# Designing a minibinder for Pro-Pro endopeptidase

The target is Pro-Pro endopeptidase from Clostridioides difficile.

Target sequence: DSTTIQQNKDTLSQIVVFPTGNYDKNEANAMVNRLANIDGKYLNALKQNNLKIKLLSGKLTDEKEYAYLKGVVPKGWEGTGKTWDDVPGLGGSTVALRIGFSNKGKGHDAINLELHETAHAIDHIVLNDISKSAQFKQIFAKEGRSLGNVNYLGVYPEEFFAESFAYYYLNQDTNSKLKSACPQTYSFLQNLAK

Starting binder sequence: MELDYSKLKNKKIPRSVLELLLEIYDELREEGELTLEAFAKAFAEYPGGMGLIMEEVEDVYEYLKENR

Predicted starting complex, target first:
């Protein structure tokens, strides 16, 4: 409801860092609005852990803290012509997200960039790597191939967790698709929120 | 030899990432190529949400130098 979403936006104002200079302010606001769909329990925990979600007007690798990635070809990307310079978002102990790259196909295959990458931070910081727990790996073994991208989501439980989390929270349509395709994962995420 | 990760400055780094960084550290030392630059570059080659800023990579490197 609107009161809960406003509380989540207030929490996010303590987490989100906007870029300096020129950037698409309307899209940056839209990204924050989509992040506000995440259960407040997680957003509050991220705030308490002093996590920042940096919204970027340029490339991730142009930020000082990520410059060490500049020009590097990750394992498995040989011959693609792509490097870390082409990556629009990163989630782990910090979160960095290019404004305008939210939709699937904008340099990534996630249903939504900011939710997927923030889910990595939640997995790590709030849920103590729950995606790598025996409980989640058992669910992953059964349902990890049911959201597509099977050579990625079906191989890495942390990626399946992050993408499932994004489906759960992005909107009603994606929530329903997750419930239908991955009912055990859906119940798992529902119970985590309680 | 087991390392005491509670002594890291940044305790948010996932255990799986710490174990990867330890493997990289040991391999580079064995090969005689251990520098912060080589360590960071080797880590950067791993895809998939490792999400560390350079300060965190450096913190782990210095911890490993003192304790490994």
């Amino acid at each position: 409801d609107s009161t809960t979403i406003q509380q989540n936006k207030d929490t996010l104002s303590q987490i989100v860092v906007f870029p300096t200079g020129n950037y698409d302010k309307n899209e940056a606001n839209a990204m924050v609005n989509r992040l506000a769909n995440i259960d407040g329990k997680y957003l509050n925990a991220l705030k308490q852990n002093n996590l920042k979600i940096k919204l970027l007007s340029g490339k991730l690798t142009d930020e000082k803290e990520y410059a060490y990635l500049k020009g590097v070809v990750p394992k498995g990307w040989e011959g693609t012509g792509k490097t870390w310079d082409d990556v629009p978002g990163l989630g782990g102990s910090t979160v960095a997200l290019r404004i305008g790259f939210s939709n699937k196909g904008k340099g990534h295959d996630a249903i939504n960039l900011e939710l997927h990458e923030t889910a990595h931070a939640i997995d790590h910081i709030v849920l103590n790597d729950i995606s790598k727990s025996a409980q989640f790996k058992q669910i992953f073994a059964k349902e990890g191939r049911s959201l597509g991208n099977v050579n990625y989501l079906g191989v890495y439980p942390e990626e399946f967790f992050a993408e499932s989390f994004a489906y759960y929270y992005l909107n009603q349509d994606t929530n329903s698709k997750l419930k239908s395709a991955c009912p055990q994962t859906y119940s798992f995420l529902q119970n985590l929120a309680k | 030899m087991e390392l005491d990760y509670s002594k890291l400055k940044n305790k948010k780094i996932p255990r799986s990432v710490l174990e990867l960084l330890l493997e990289i550290y040991d391999e580079l030392r064995e090969e005689g190529e251990l520098t912060l630059e080589a360590f960071a570059k080797a880590f950067a080659e791993y895809p998939g949400g490792m999400g560390l800023i350079m300060e965190e990579v450096e913190d782990v490197y210095e911890y490993l130098k003192e304790n490994r």

All structures and binding effects here are computed predictions, not laboratory measurements.

1. What does the mutation P14N do, given that the binder's loop residue Pro14 rests against target His124? The predicted effect is neutral, and the starting design remains the baseline. Asn14 keeps that contact and hydrogen-bonds to target His124 and Asp129, but bonds to target Ser93 rearrange elsewhere, perhaps offsetting the gain.

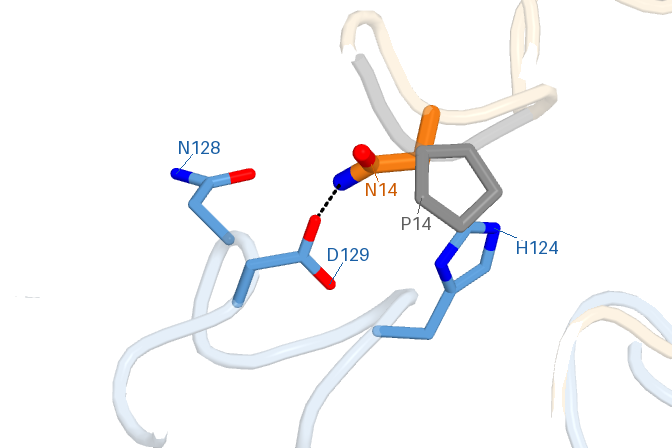
P14N, with the old side chain gray, the new one orange, and target His124, Asn128 and Asp129 blue. Each close-up shows one of several predicted models, with close polar atoms joined by dashes; a bond that most other predictions lack is treated as absent in the text.

2. Binder Gly51, in a loop, hydrogen-bonds to target Ser93 through its backbone. What follows from G51I? The modelled interaction gets stronger, making this candidate the baseline. Ile51 keeps a backbone bond to Ser93 and packs against target Trp84 and Leu90, probably burying hydrophobic surface that glycine leaves uncovered.

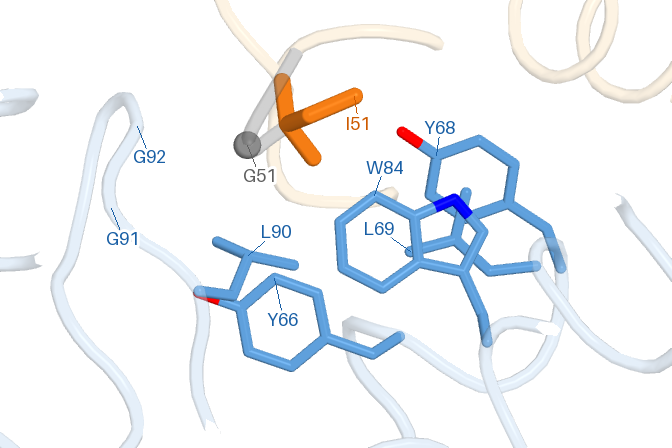
G51I beside target Tyr66, Leu69, Trp84 and Leu90.

3. Binder Met50 lies against target Gly92, Ser93, His124 and Ile125, while its neighbour Ile51 covers target Trp84 and Leu90. How does M50G/I51G fare? It ranks lower and is set aside. Gly51 still bonds to Ser93, but both sets of side-chain packing disappear, suggesting that backbone bonds alone cannot replace them.

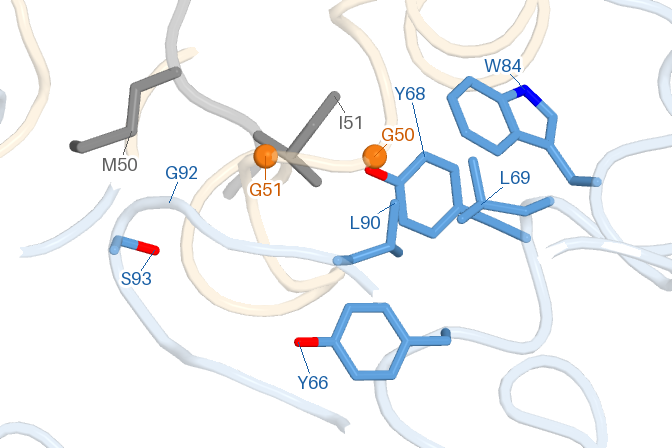
M50G/I51G near target Trp84, Leu90, Gly92 and Ser93.

4. What about K12H/I51M, where binder Lys12 only grazes target Asn49 and Ile125, and binder Ile51 engages target Trp84, Leu90 and Ser93? The pair is predicted to diminish binding and is dropped. His12 stays peripheral. Met51 contacts target Leu69, Trp84 and Leu90, but binder residues 51 and 53 lose their backbone bonds to Ser93. That may be the cost, though neither mutation is isolated.

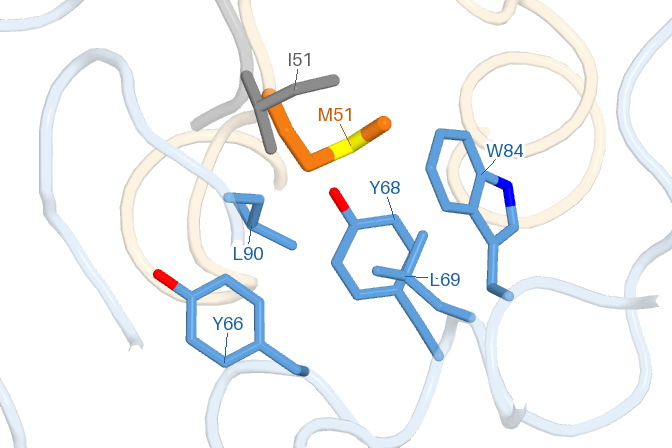
I51M among target Leu69, Trp84 and Leu90.

5. How does M50N alone affect the binder's loop, where Met50 spans target Gly92, Ser93, His124 and Ile125? The predicted effect is negative, so methionine stays. Asn50 merely brushes target Gly91, and binder Ile51 and Ile53 lose their bonds to Ser93. A short polar side chain probably fills this site too poorly to steady the loop.

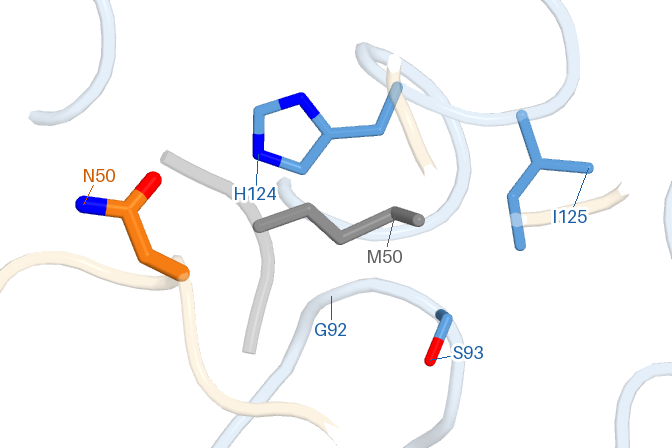
M50N with target Gly92, Ser93, His124 and Ile125.

6. The binder's helical residues Glu45 and Val57 lightly touch target Val72 and Tyr68, respectively, and its Met50 sits against target His124 and Ile125. What comes of E45M/M50Y/V57W? The modelled interaction gets far weaker, and the baseline stands. Met45 forms a backbone bond with target Lys75, Tyr50 keeps methionine's partners, and Trp57 leans on Tyr68. However, binder Ala44 loses its packing against Tyr68 and Val72, and binder Ile51 its bond to target Ser93. Added bulk may unseat them, but no single mutation can be blamed.

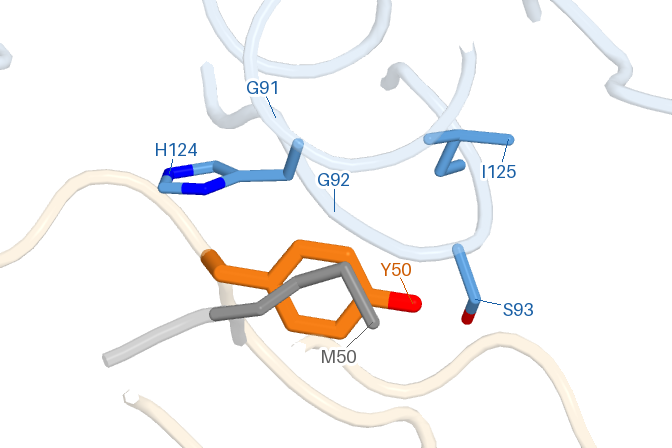
M50Y near target Gly92, Ser93, His124 and Ile125.

7. Binder loop residue Ile53 contacts target Glu65 and Tyr66, and its backbone bonds to target Ser93. Where does I53S rank? It falls below the baseline and is discarded. Ser53 retains only the Glu65 contact, so isoleucine's larger nonpolar surface probably matters for covering the Tyr66 ring.

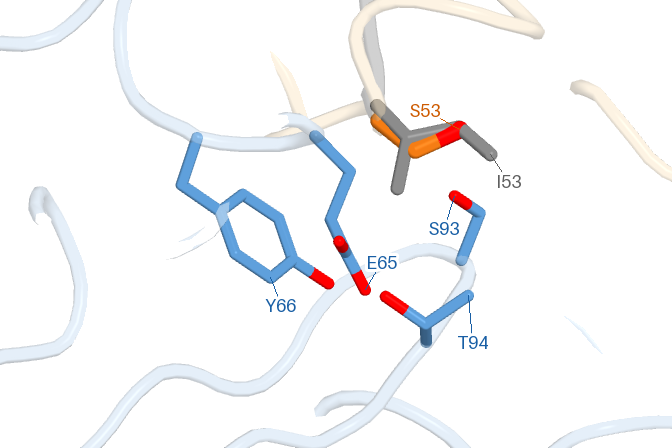
I53S beside target Glu65, Tyr66 and Ser93.

8. With binder Glu45 skimming target Val72, and binder Met50 against target Gly92, Ser93, His124 and Ile125, what does E45R/M50F do? It is predicted to boost binding and becomes the baseline. Arg45 packs against Val72 and makes a backbone bond with target Lys75. Phe50 keeps methionine's partners, while binder Ile51 gains a backbone bond to target Gly91. Arginine's reach and phenylalanine's rigid ring may both help, but their contributions cannot be separated.

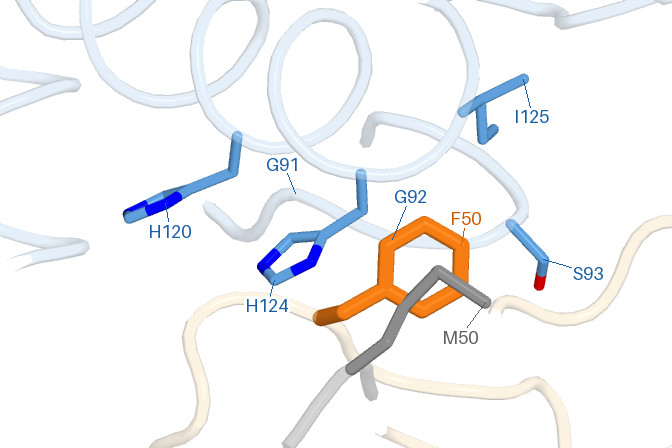
M50F among target Gly92, Ser93, His120, His124 and Ile125.

9. Phe43, in the binder's second helix, meets target Tyr68, whereas binder Lys7 and Arg68 have no lasting target contact. How does K7Q/F43Y/R68V compare? It ranks about level and is not adopted. Tyr43 meets the same ring, and Gln7 and Val68 stay off the interface. Either aromatic side chain seems to serve at position 43.

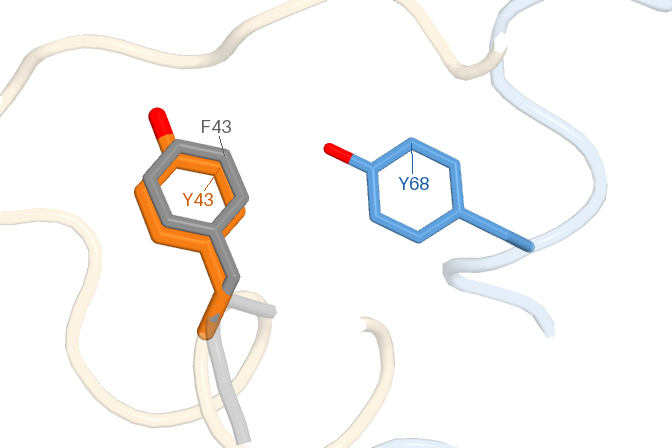
F43Y next to target Tyr68.

10. What is the effect of L18H/F43Y/Y46K, when the binder's Leu18 lies off the interface, its Phe43 meets target Tyr68, and its Tyr46 grazes target Lys75 and Lys132? Predicted binding is essentially unchanged, and the baseline holds. His18 finds no steady partner, Tyr43 keeps Tyr68 and Lys46 brushes Lys75, so these helical positions probably contribute much as before.

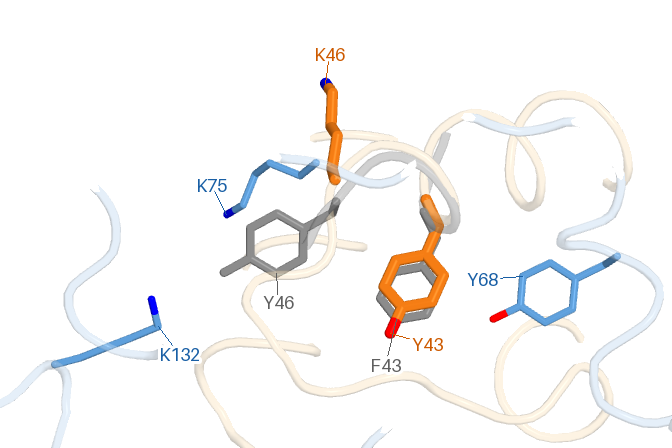
F43Y/Y46K with target Tyr68, Lys75 and Lys132.

11. Binder Pro14 touches target His124, while binder Ile51 covers target Tyr66, Trp84 and Leu90 and pairs its backbone with target Gly91 and Ser93. What happens with P14S/I51P? The modelled interaction weakens, so neither mutation is kept. The binder shifts, Ser14 has no steady contact, and Pro51 retains only Trp84 and Leu90. Proline lacks a backbone NH and restricts loop shape, which could explain the lost pairing, although P14S may contribute.

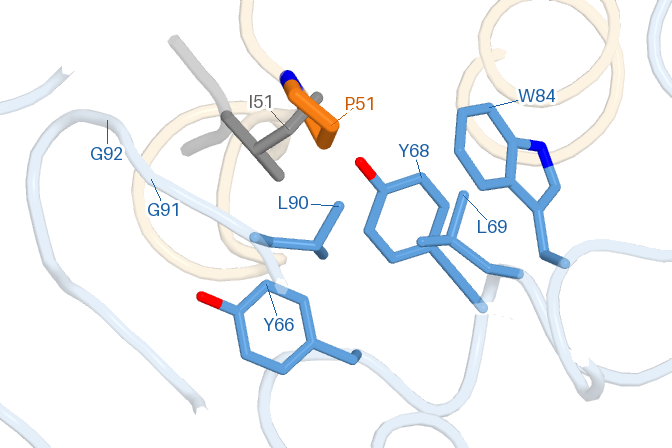
I51P near target Tyr66, Trp84, Leu90 and Gly91.

12. The binder's helical Lys41 bonds to the backbone of target Lys70 and touches target Val72, and binder Phe50 lies across target Gly92, Ser93, His124 and Ile125. How does K41M/F50T turn out? This candidate ranks lower and is left behind. Met41 scarcely reaches Val72, and Thr50 only skims target Gly91 and His124. Threonine is probably too small to replace the ring, though losing lysine's bond may also count.

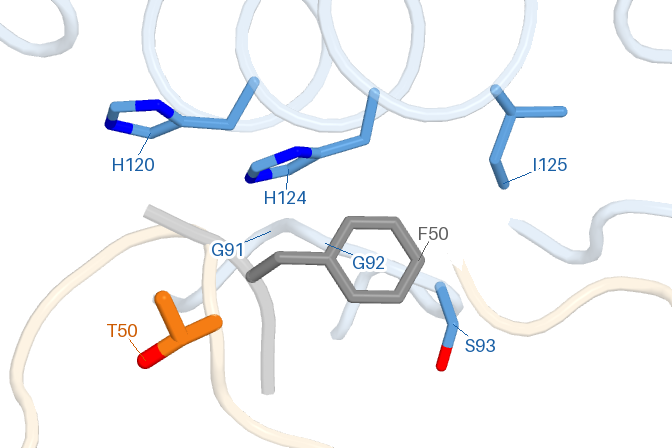
F50T beside target Gly91, Ser93, His124 and Ile125.

13. Binder Tyr46 sits loosely by target Lys75 and Lys132, and binder Ile51 packs against target Tyr66, Trp84 and Leu90. What does Y46K/I51M bring? Little changes in predicted binding, and the baseline is retained. Lys46 has no steady contact. Met51 covers target Leu69, Trp84 and Leu90 and keeps the backbone bonds to target Gly91 and Ser93. Comparison with candidate 4 suggests that methionine is tolerated when this pairing survives.

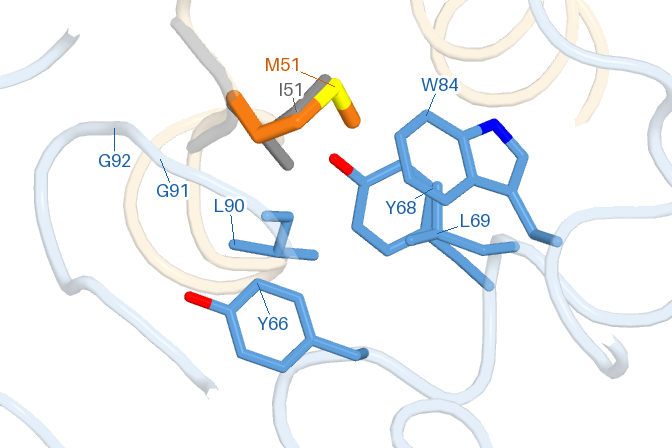
I51M with target Tyr66, Leu69, Trp84, Leu90 and Gly91.

14. What results from F50N, which replaces the binder's ring lying against target Gly92, Ser93, His124 and Ile125? The predicted effect is negative, and Phe50 stays. Asn50 hydrogen-bonds to His124 but gives up the packing, and binder Ser16 loses its bonds to target Asp129. The new polar bond apparently cannot make up for broad surface contact.

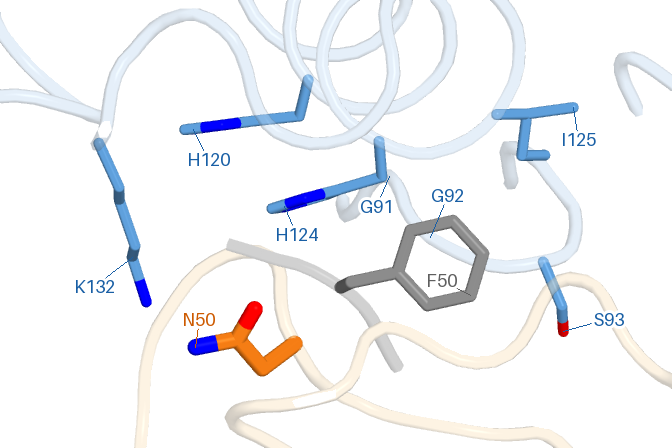
F50N near target Gly92, Ser93, His124 and Ile125.

15. The binder's Lys41 and Arg45 both touch target Val72 and bond to the backbones of target Lys70 and Lys75, respectively, while its Phe50 rests by target His124 and Ile125. Where does K41Y/R45L/F50R land? It ranks roughly even with the baseline, which remains in place. Tyr41 keeps Val72 and Leu45 engages Lys75. The binder repositions, with Arg50 lying against target Trp84, Leu90 and His120, hydrogen-bonding to His120 and forming a salt bridge with target Glu159. These contacts may compensate for those lost.

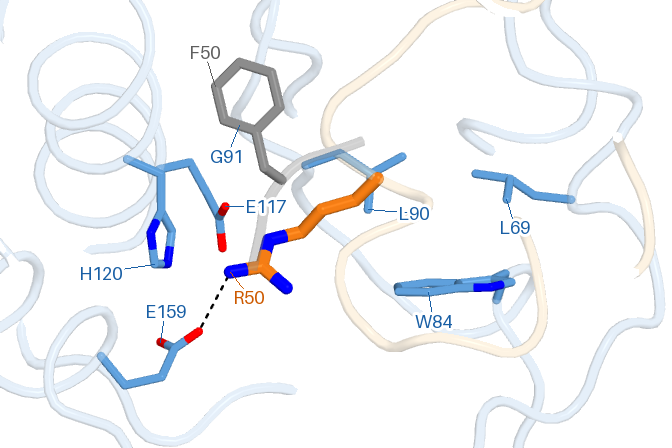
F50R, with the old binder overlaid on the new pose, near target Trp84, Leu90, His120 and Glu159.

16. Binder Phe43 meets target Tyr68, binder loop residue Pro47 rests on target Lys75, and binder Glu66 is off the interface. What does F43Y/P47A/E66A do? The predicted effect is positive, giving a new baseline. Tyr43 keeps Tyr68, Ala47 only grazes Lys75, and Ala66 has no steady contact. Binder Ala44 gains packing against target Leu69, and binder Arg45 forms a salt bridge with target Glu78. Removing proline may let the adjoining helix settle, but the contacts leave the cause unclear: candidate 9 has both Tyr43 and that bridge without ranking higher.

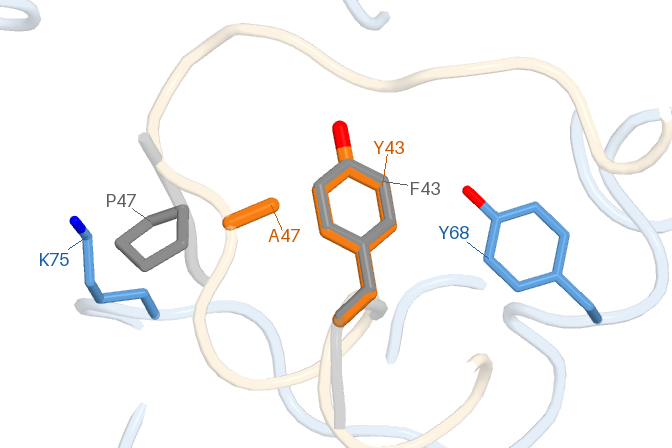
F43Y/P47A beside target Tyr68 and Lys75.

Candidate 16 is the best design overall. It carries F43Y/E45R/P47A/M50F/G51I/E66A, ranks far higher than the start, and has a confidently predicted interface.

Final binder sequence: MELDYSKLKNKKIPRSVLELLLEIYDELREEGELTLEAFAKAYARYAGGFILIMEEVEDVYEYLKANR

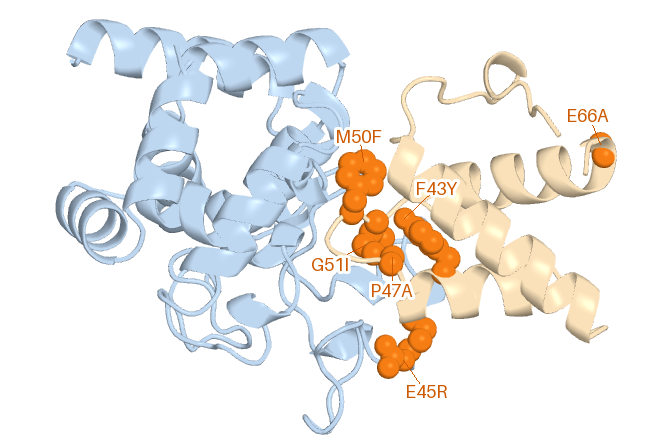
The final complex, with the target pale blue, the binder pale orange and side chains that differ from the start as orange spheres.

Against this target, the predictions favor a binder loop at positions 50 to 53 that combines hydrophobic packing with backbone hydrogen bonds. Ile51 has the clearest support, covering target Tyr66, Leu69, Trp84 and Leu90 while pairing with target Gly91 and Ser93. Binder position 50 suits a large side chain, such as phenylalanine or methionine against target His124 and Ile125, and arginine appears tolerable in a different arrangement. At binder position 53, isoleucine is preferred to serine beside target Tyr66.

Around that loop, the favored design places its aromatic Tyr43 on target Tyr68, its small Ala44 against target Leu69 and Val72, and its long, positive Arg45 by target Val72 and Glu78. Binder Pro14 and Ser16 add contacts with target His124 and Asp129, and binder Met54 and Val57 with target Tyr68. The individual benefit of these surrounding residues is not established.

The predictions argue against small or short polar side chains at binder positions 50 and 53, against glycine and probably proline at 51, and for caution with bulky combinations that disturb the loop's backbone pairing with target Ser93.